# Designing a nanobody against a Bacillus PqqD family protein

Target, a PqqD family protein from Bacillus: MTKYIRNPFVNSRVINNKFYISNHKQGYELNEVSKEIWVLLKNPTSINDITHYIIEEFDGDKDEISKDIEDFIIQLHSKELVDKV

Starting nanobody, numbered sequentially along its chain: QVQLQESGGGLVQPGGSLRLSCAASGRTIRTMLGSWFRQAPGKEREFVAVAPPNGMIKFYADSVQGRFTVSRDDAKNTVYLQMNSLKPEDTAVYYCAIGEEIGPDRYYDYWGQGTQVTVSS

All structures and effects here come from computer prediction, and no binding has been measured.

## CDR2 against the target's strands and helices

What does the swap F59W do in the binder's CDR2?

Prediction: It is expected to strengthen binding. Tryptophan keeps phenylalanine's contacts with target Y28 and K79 and, having a ring NH to donate, adds a hydrogen bond to target Q26. Binder R106 also no longer sits close to the like-charged target K79. This design becomes the parent sequence.

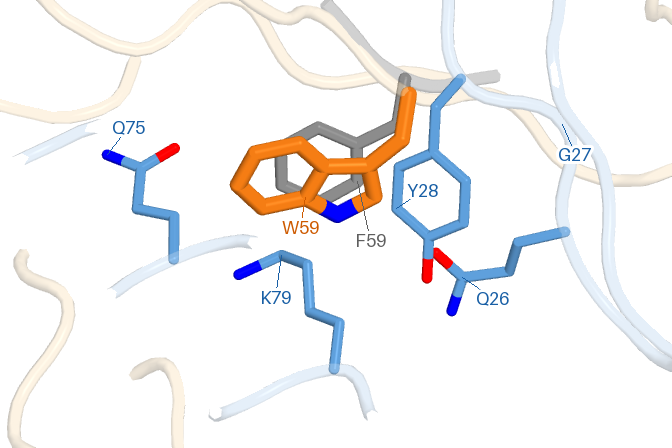
F59W near target Q26, Y28 and K79, with the old side chain gray, the new one orange and target residues blue. These views use one predicted model apiece and draw its polar contacts as dashes; the text goes by what most predictions agree on, which may be fewer bonds.

What happens with two lysines in CDR2, N54K/M56K?

Prediction: Computed binding is far weaker, with no reliable pose. In the parent sequence, binder N54 hydrogen-bonds to the backbone of target D68, while binder M56 nestles among target V33, S34, D68, I69 and F72. That largely nonpolar pocket probably resists a charge, though either swap could be responsible.

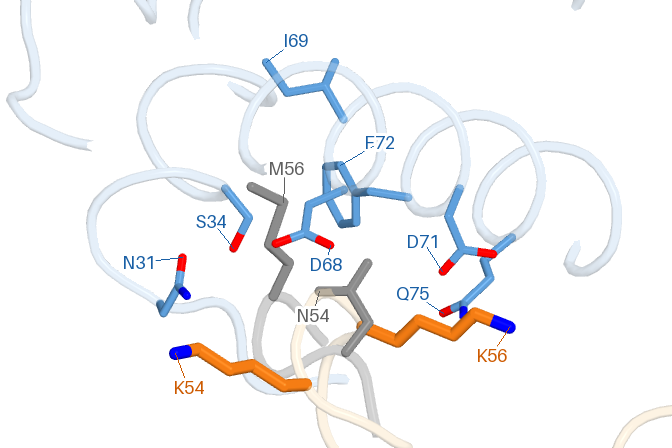
N54K/M56K overlaid on the parent sequence's pose, near target S34, D68, I69 and F72.

How does W59F/R106K compare with the parent sequence?

Prediction: It is predicted to bind more weakly. Phenylalanine gives up the hydrogen bond to target Q26. In CDR3, R106 only grazes Q26, whereas its lysine replacement lies near target K79 and may be repelled. A new backbone bond from binder M56 to target N31 does not make up the difference.

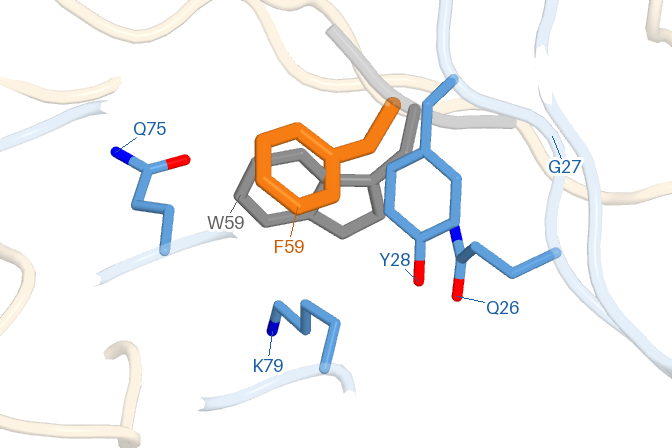
W59F with target Q26, Y28 and K79.

What if two CDR2 side chains shrink, in M56S/W59V?

Prediction: The predicted effect is strongly negative, and the binder's placement becomes uncertain. Serine likely leaves the pocket by target V33 and F72 underfilled, and valine offers little of tryptophan's broad surface to target Y28 and K79. Their shares of the loss cannot be separated.

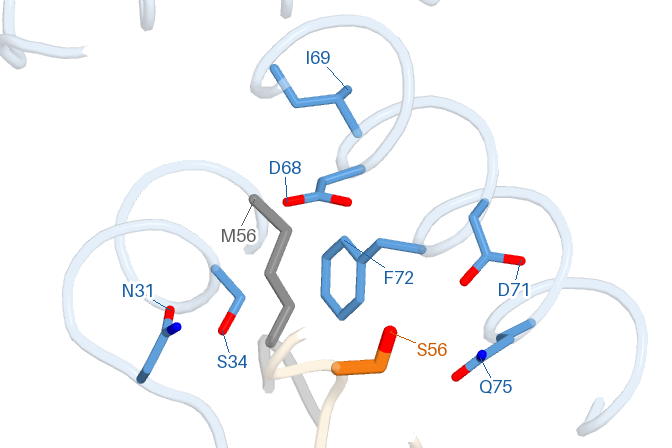
M56S overlaid on the parent sequence's pose, near target S34, I69 and F72.

What comes of aromatic rings at those same positions, M56Y/W59F?

Prediction: This design is expected to be a weaker binder. Tyrosine keeps methionine's contacts, reaches target I37 and gains a backbone bond to target N31, so the pocket appears to have room for a ring. However, F59 lacks the bond to target Q26, and binder R106 again approaches target K79. Tyrosine itself may not be the cause.

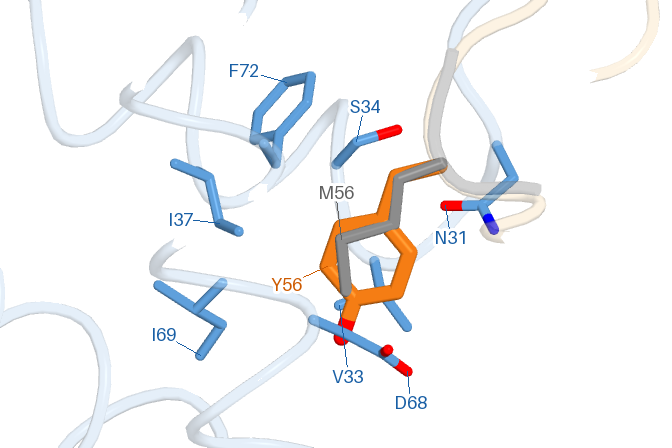
M56Y among target N31, V33, S34, I37, I69 and F72.

## CDR3 near target K79

What does the charge reversal E101K do?

Prediction: Predicted binding is weaker. Binder E101 forms a salt bridge with target K79. Lysine cannot pair with another positive charge and finds no lasting partner in this design, which plausibly explains the loss.

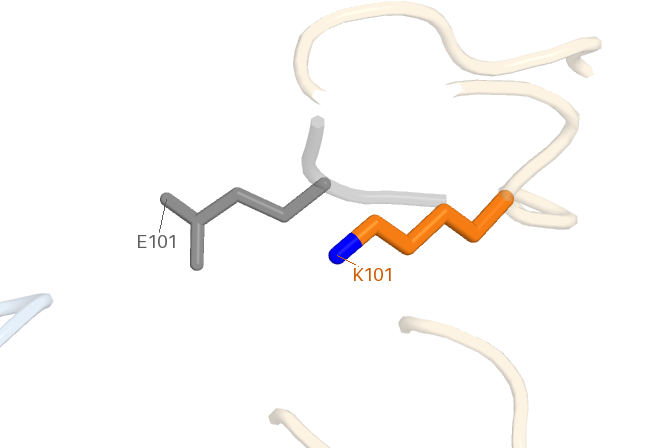
E101K, with the parent binder overlaid on the new pose and no target residue near enough to draw.

And R106F, which replaces a charge with a ring?

Prediction: It is predicted to weaken binding. Arginine brushes target Q26, and phenylalanine merely brushes target K79, while binder M56 gains a backbone bond to target N31. These contacts do not explain the decline.

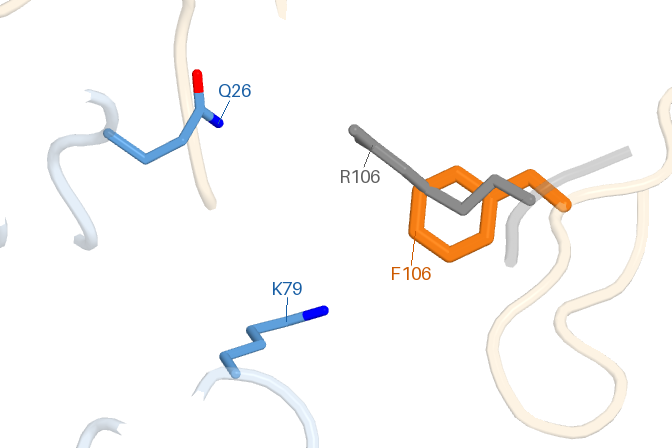
R106F beside target Q26 and K79.

## Positions 54 and 57 of CDR2

How does the target respond to N54D?

Prediction: The design is predicted to bind much more weakly and has no dependable pose. Asparagine rests against target D68 and hydrogen-bonds to its backbone. Aspartate is similar in shape but lacks the amide donor, and its negative charge is probably repelled by target D68 and D71.

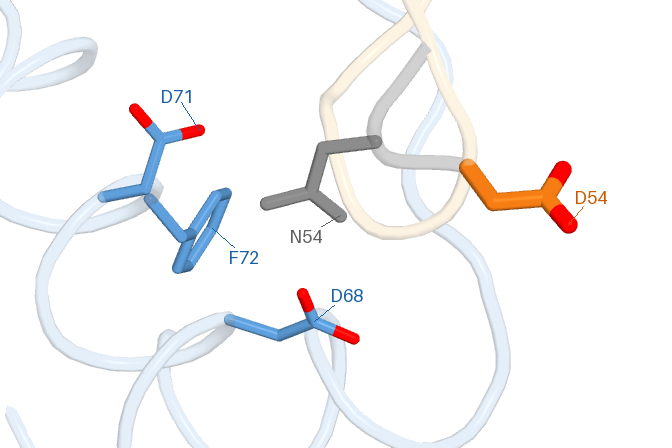
N54D overlaid on the parent sequence's pose, near target D68, D71 and F72.

What follows from the polar swap I57N?

Prediction: Modelled binding is far weaker, and the pose cannot be trusted. Binder I57 lies against target Y28, L30 and F72, a hydrophobic patch joining strand and helix. An amide buried there would likely shed water without finding replacement hydrogen bonds.

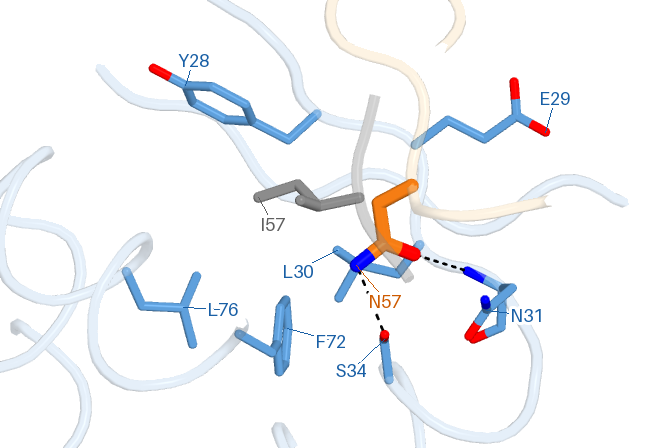
I57N beside target Y28, L30 and F72.

What if that side chain is removed, with I57G?

Prediction: The expected effect is strongly negative. Glycine makes only glancing contact with target E29 and F72, and binder N54 loses its bond to target D68. CDR3 gains contacts with target Q75, but binder E101 ends up near the like-charged target D71. Both swaps at 57 suggest that hydrophobic bulk here anchors the loop.

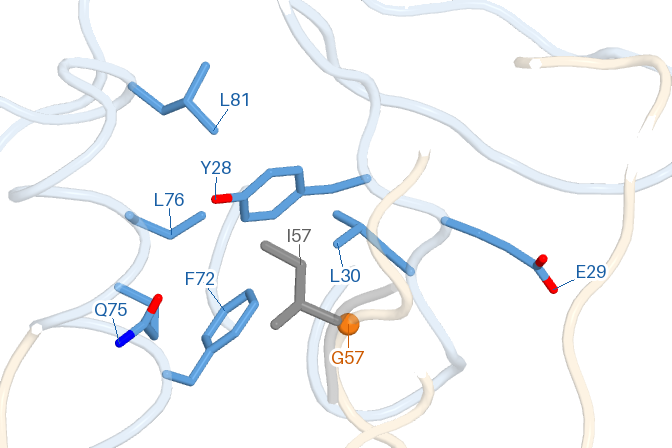
I57G with target Y28, E29, L30 and F72.

## The loops along the target's D71 and Q75 helix

What does the CDR3 pair E101K/R106Q do?

Prediction: It is predicted to bind more tightly. Position 101 trades its salt bridge with target K79 for one with target D71, and position 106 goes from grazing target Q26 to grazing K79. E101K alone is unfavorable, so neutralizing 106 may let the loop settle where the lysine is useful, although R106Q is not tested alone. Both swaps join W59 in the parent sequence.

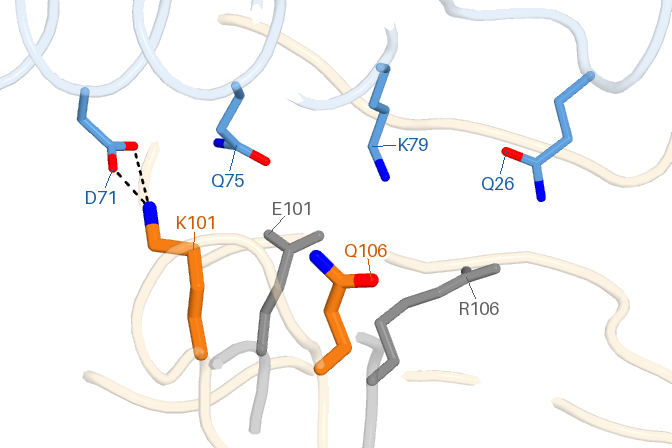
E101K/R106Q with target Q26, D71, Q75 and K79.

How does P52L in CDR2 fare?

Prediction: Predicted binding is stronger. Proline scarcely reaches target Q75, while the longer leucine lies against both D71 and Q75, probably covering their nonpolar stems. In CDR1, binder R30 gains a salt bridge with target D68 and contact with target E64. Binder N54 exchanges its bonds to D68 and D71 for a backbone bond to target N31. L52 is carried into the parent sequence.

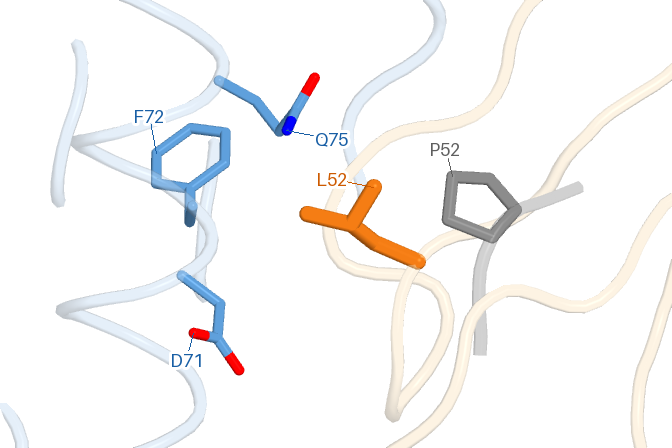
P52L beside target D71, F72 and Q75.

What is the effect of G55V/I102L?

Prediction: The predicted effect is negative. Binder V55 keeps glycine's backbone bond to target N31, but L102 touches only target D71, where isoleucine also touches Q75. Binder G103 loses its backbone bond to Q75, binder L52 leaves D71, and framework T69 loses its bond to target K18. Altered branching at 102 may unseat CDR3, but valine could contribute too.

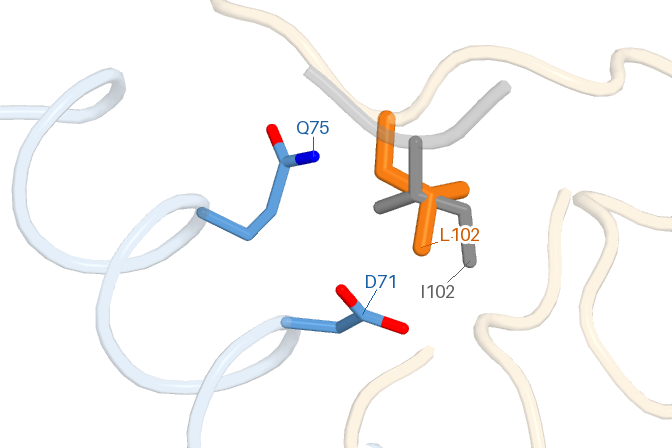
I102L with target D71 and Q75.

Does the shorter polar side chain of Q106T matter?

Prediction: Expected binding is about the same. In the current parent sequence, glutamine hydrogen-bonds to target Q75 and K79, while threonine only skims Q75, and binder L52 slips off target D71. Those contacts therefore seem dispensable. The parent sequence keeps Q106.

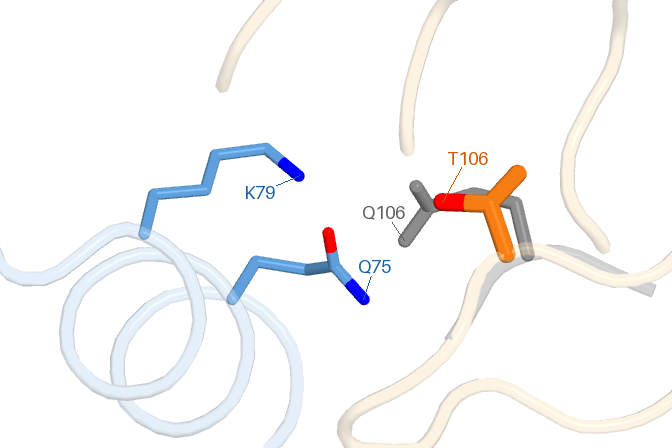
Q106T beside target Q75 and K79.

What about a large ring in CDR3, I102W?

Prediction: The design is expected to be a weaker binder. Like leucine, tryptophan keeps target D71 but loses target Q75. Hydrogen bonds from binder G103 to Q75 and binder Q106 to target K79 disappear, though binder W59 now touches Q75. Isoleucine's compact shape apparently seats the loop better on this helix.

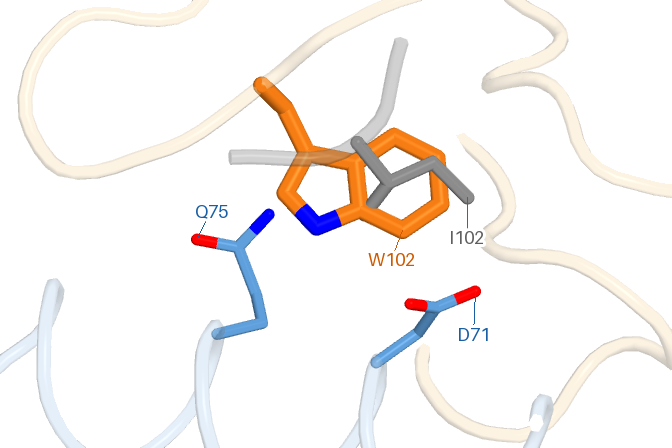
I102W with target D71 and Q75.

## Side-chain size across CDR2

How does M56L sit in the target's pocket?

Prediction: Computed binding is essentially unchanged. Leucine retains contacts with target V33, S34, D68 and F72, and the backbone bond to S34, but misses I69. Binder N54 gains a bond to D68 as binder L52 leaves target D71. A similarly sized nonpolar residue seems sufficient, and M56 stays.

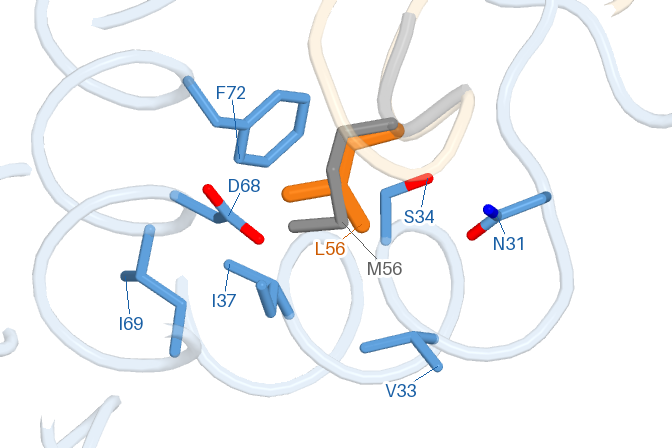
M56L among target V33, S34, D68, I69 and F72.

What does enlarging position 52 with L52W do?

Prediction: It is predicted to weaken binding. Tryptophan touches target Q75 but no longer D71. Binder G103 and Q106 lose their hydrogen bonds to Q75, and binder M56 loses target I69, suggesting that the ring crowds its neighbors away from the helix.

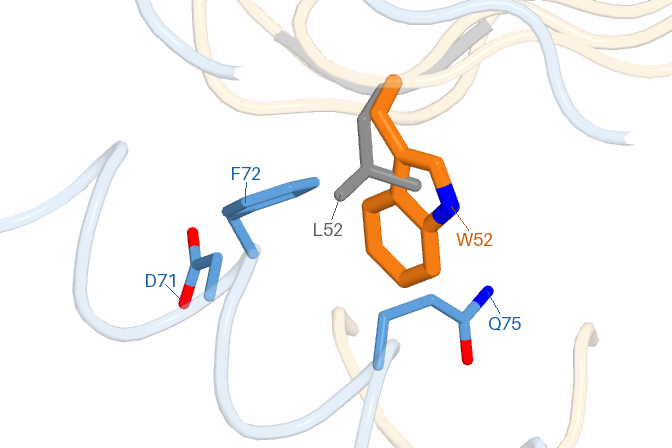
L52W beside target D71, F72 and Q75.

What results from changing both CDR2 and CDR3 with N54G/P104V?

Prediction: Modelled binding holds roughly steady. Glycine preserves the bond to target N31, which needs only backbone. Proline lightly touches target I74, Q75 and S78, and valine makes no persistent contact. Binder Q106 loses both hydrogen bonds, again at little apparent cost. Neither swap is kept.

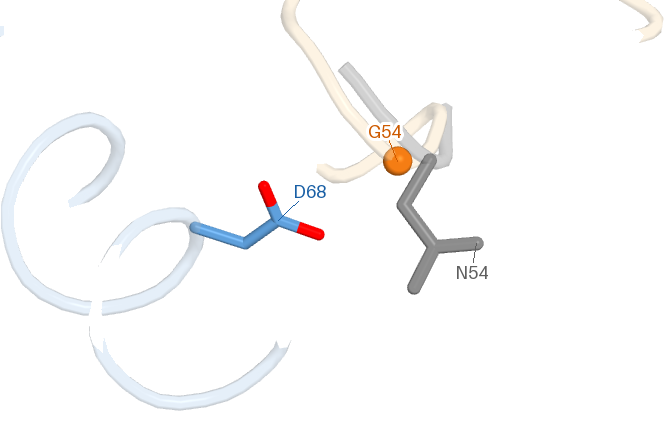
N54G near target D68.

What happens with an aliphatic side chain at 59, W59I?

Prediction: This design is predicted to bind more weakly. In this parent sequence, tryptophan lies across target Q26, Y28 and K79 without its earlier hydrogen bond, and isoleucine falls short of K79. Binder R30 also loses target E64 and D68, while binder N54 regains D68. The ring's breadth thus seems to matter apart from hydrogen bonding.

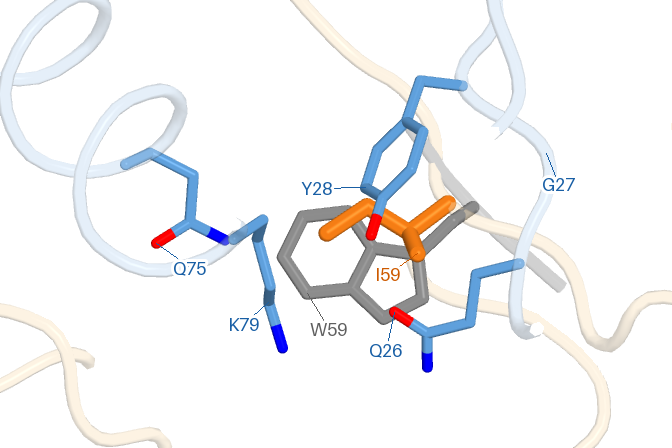
W59I with target Q26, Y28 and K79.

## What this target wants from a binder

The best design combines P52L/F59W/E101K/R106Q and is predicted to bind far more tightly than the starting nanobody.

Its sequence: QVQLQESGGGLVQPGGSLRLSCAASGRTIRTMLGSWFRQAPGKEREFVAVALPNGMIKWYADSVQGRFTVSRDDAKNTVYLQMNSLKPEDTAVYYCAIGEKIGPDQYYDYWGQGTQVTVSS

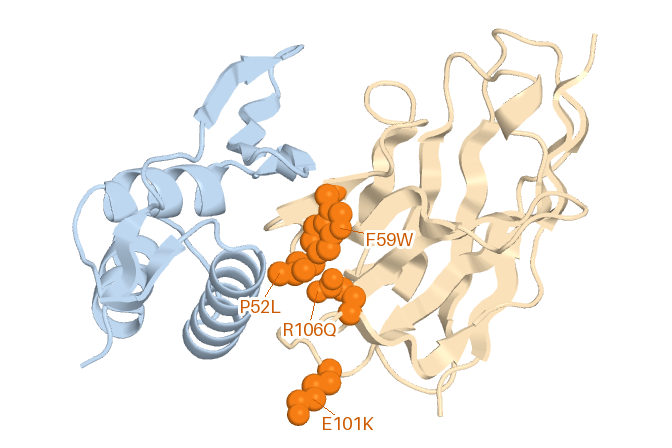
The final complex, with the target pale blue, the binder pale orange and side chains that differ from the start shown as orange spheres.

The predictions favor an interface centered on a hydrophobic CDR2. Binder position 57 suits isoleucine against target Y28, L30 and F72. Position 56 takes methionine or leucine in the pocket by target V33 and F72, and 59 prefers tryptophan across target Q26, Y28 and K79. Backbone hydrogen bonds to target E29, N31 and S34 help hold this loop in place.

Along the target's helix, the predictions favor medium-sized branched side chains, binder L52 and I102, against target D71 and Q75, with binder R30 pairing with target D68. Position 106 accepts neutral, polar glutamine or threonine. Lysine at 101 is favorable only in combination with R106Q, and its salt bridge is absent from the final model's contacts.

The swaps to avoid are a polar residue or glycine at 57, aspartate at 54, tryptophan at 52 or 102, and smaller side chains at 59. Lysine or serine at 56 and lysine at 106 also look unfavorable, though each is seen only alongside another swap.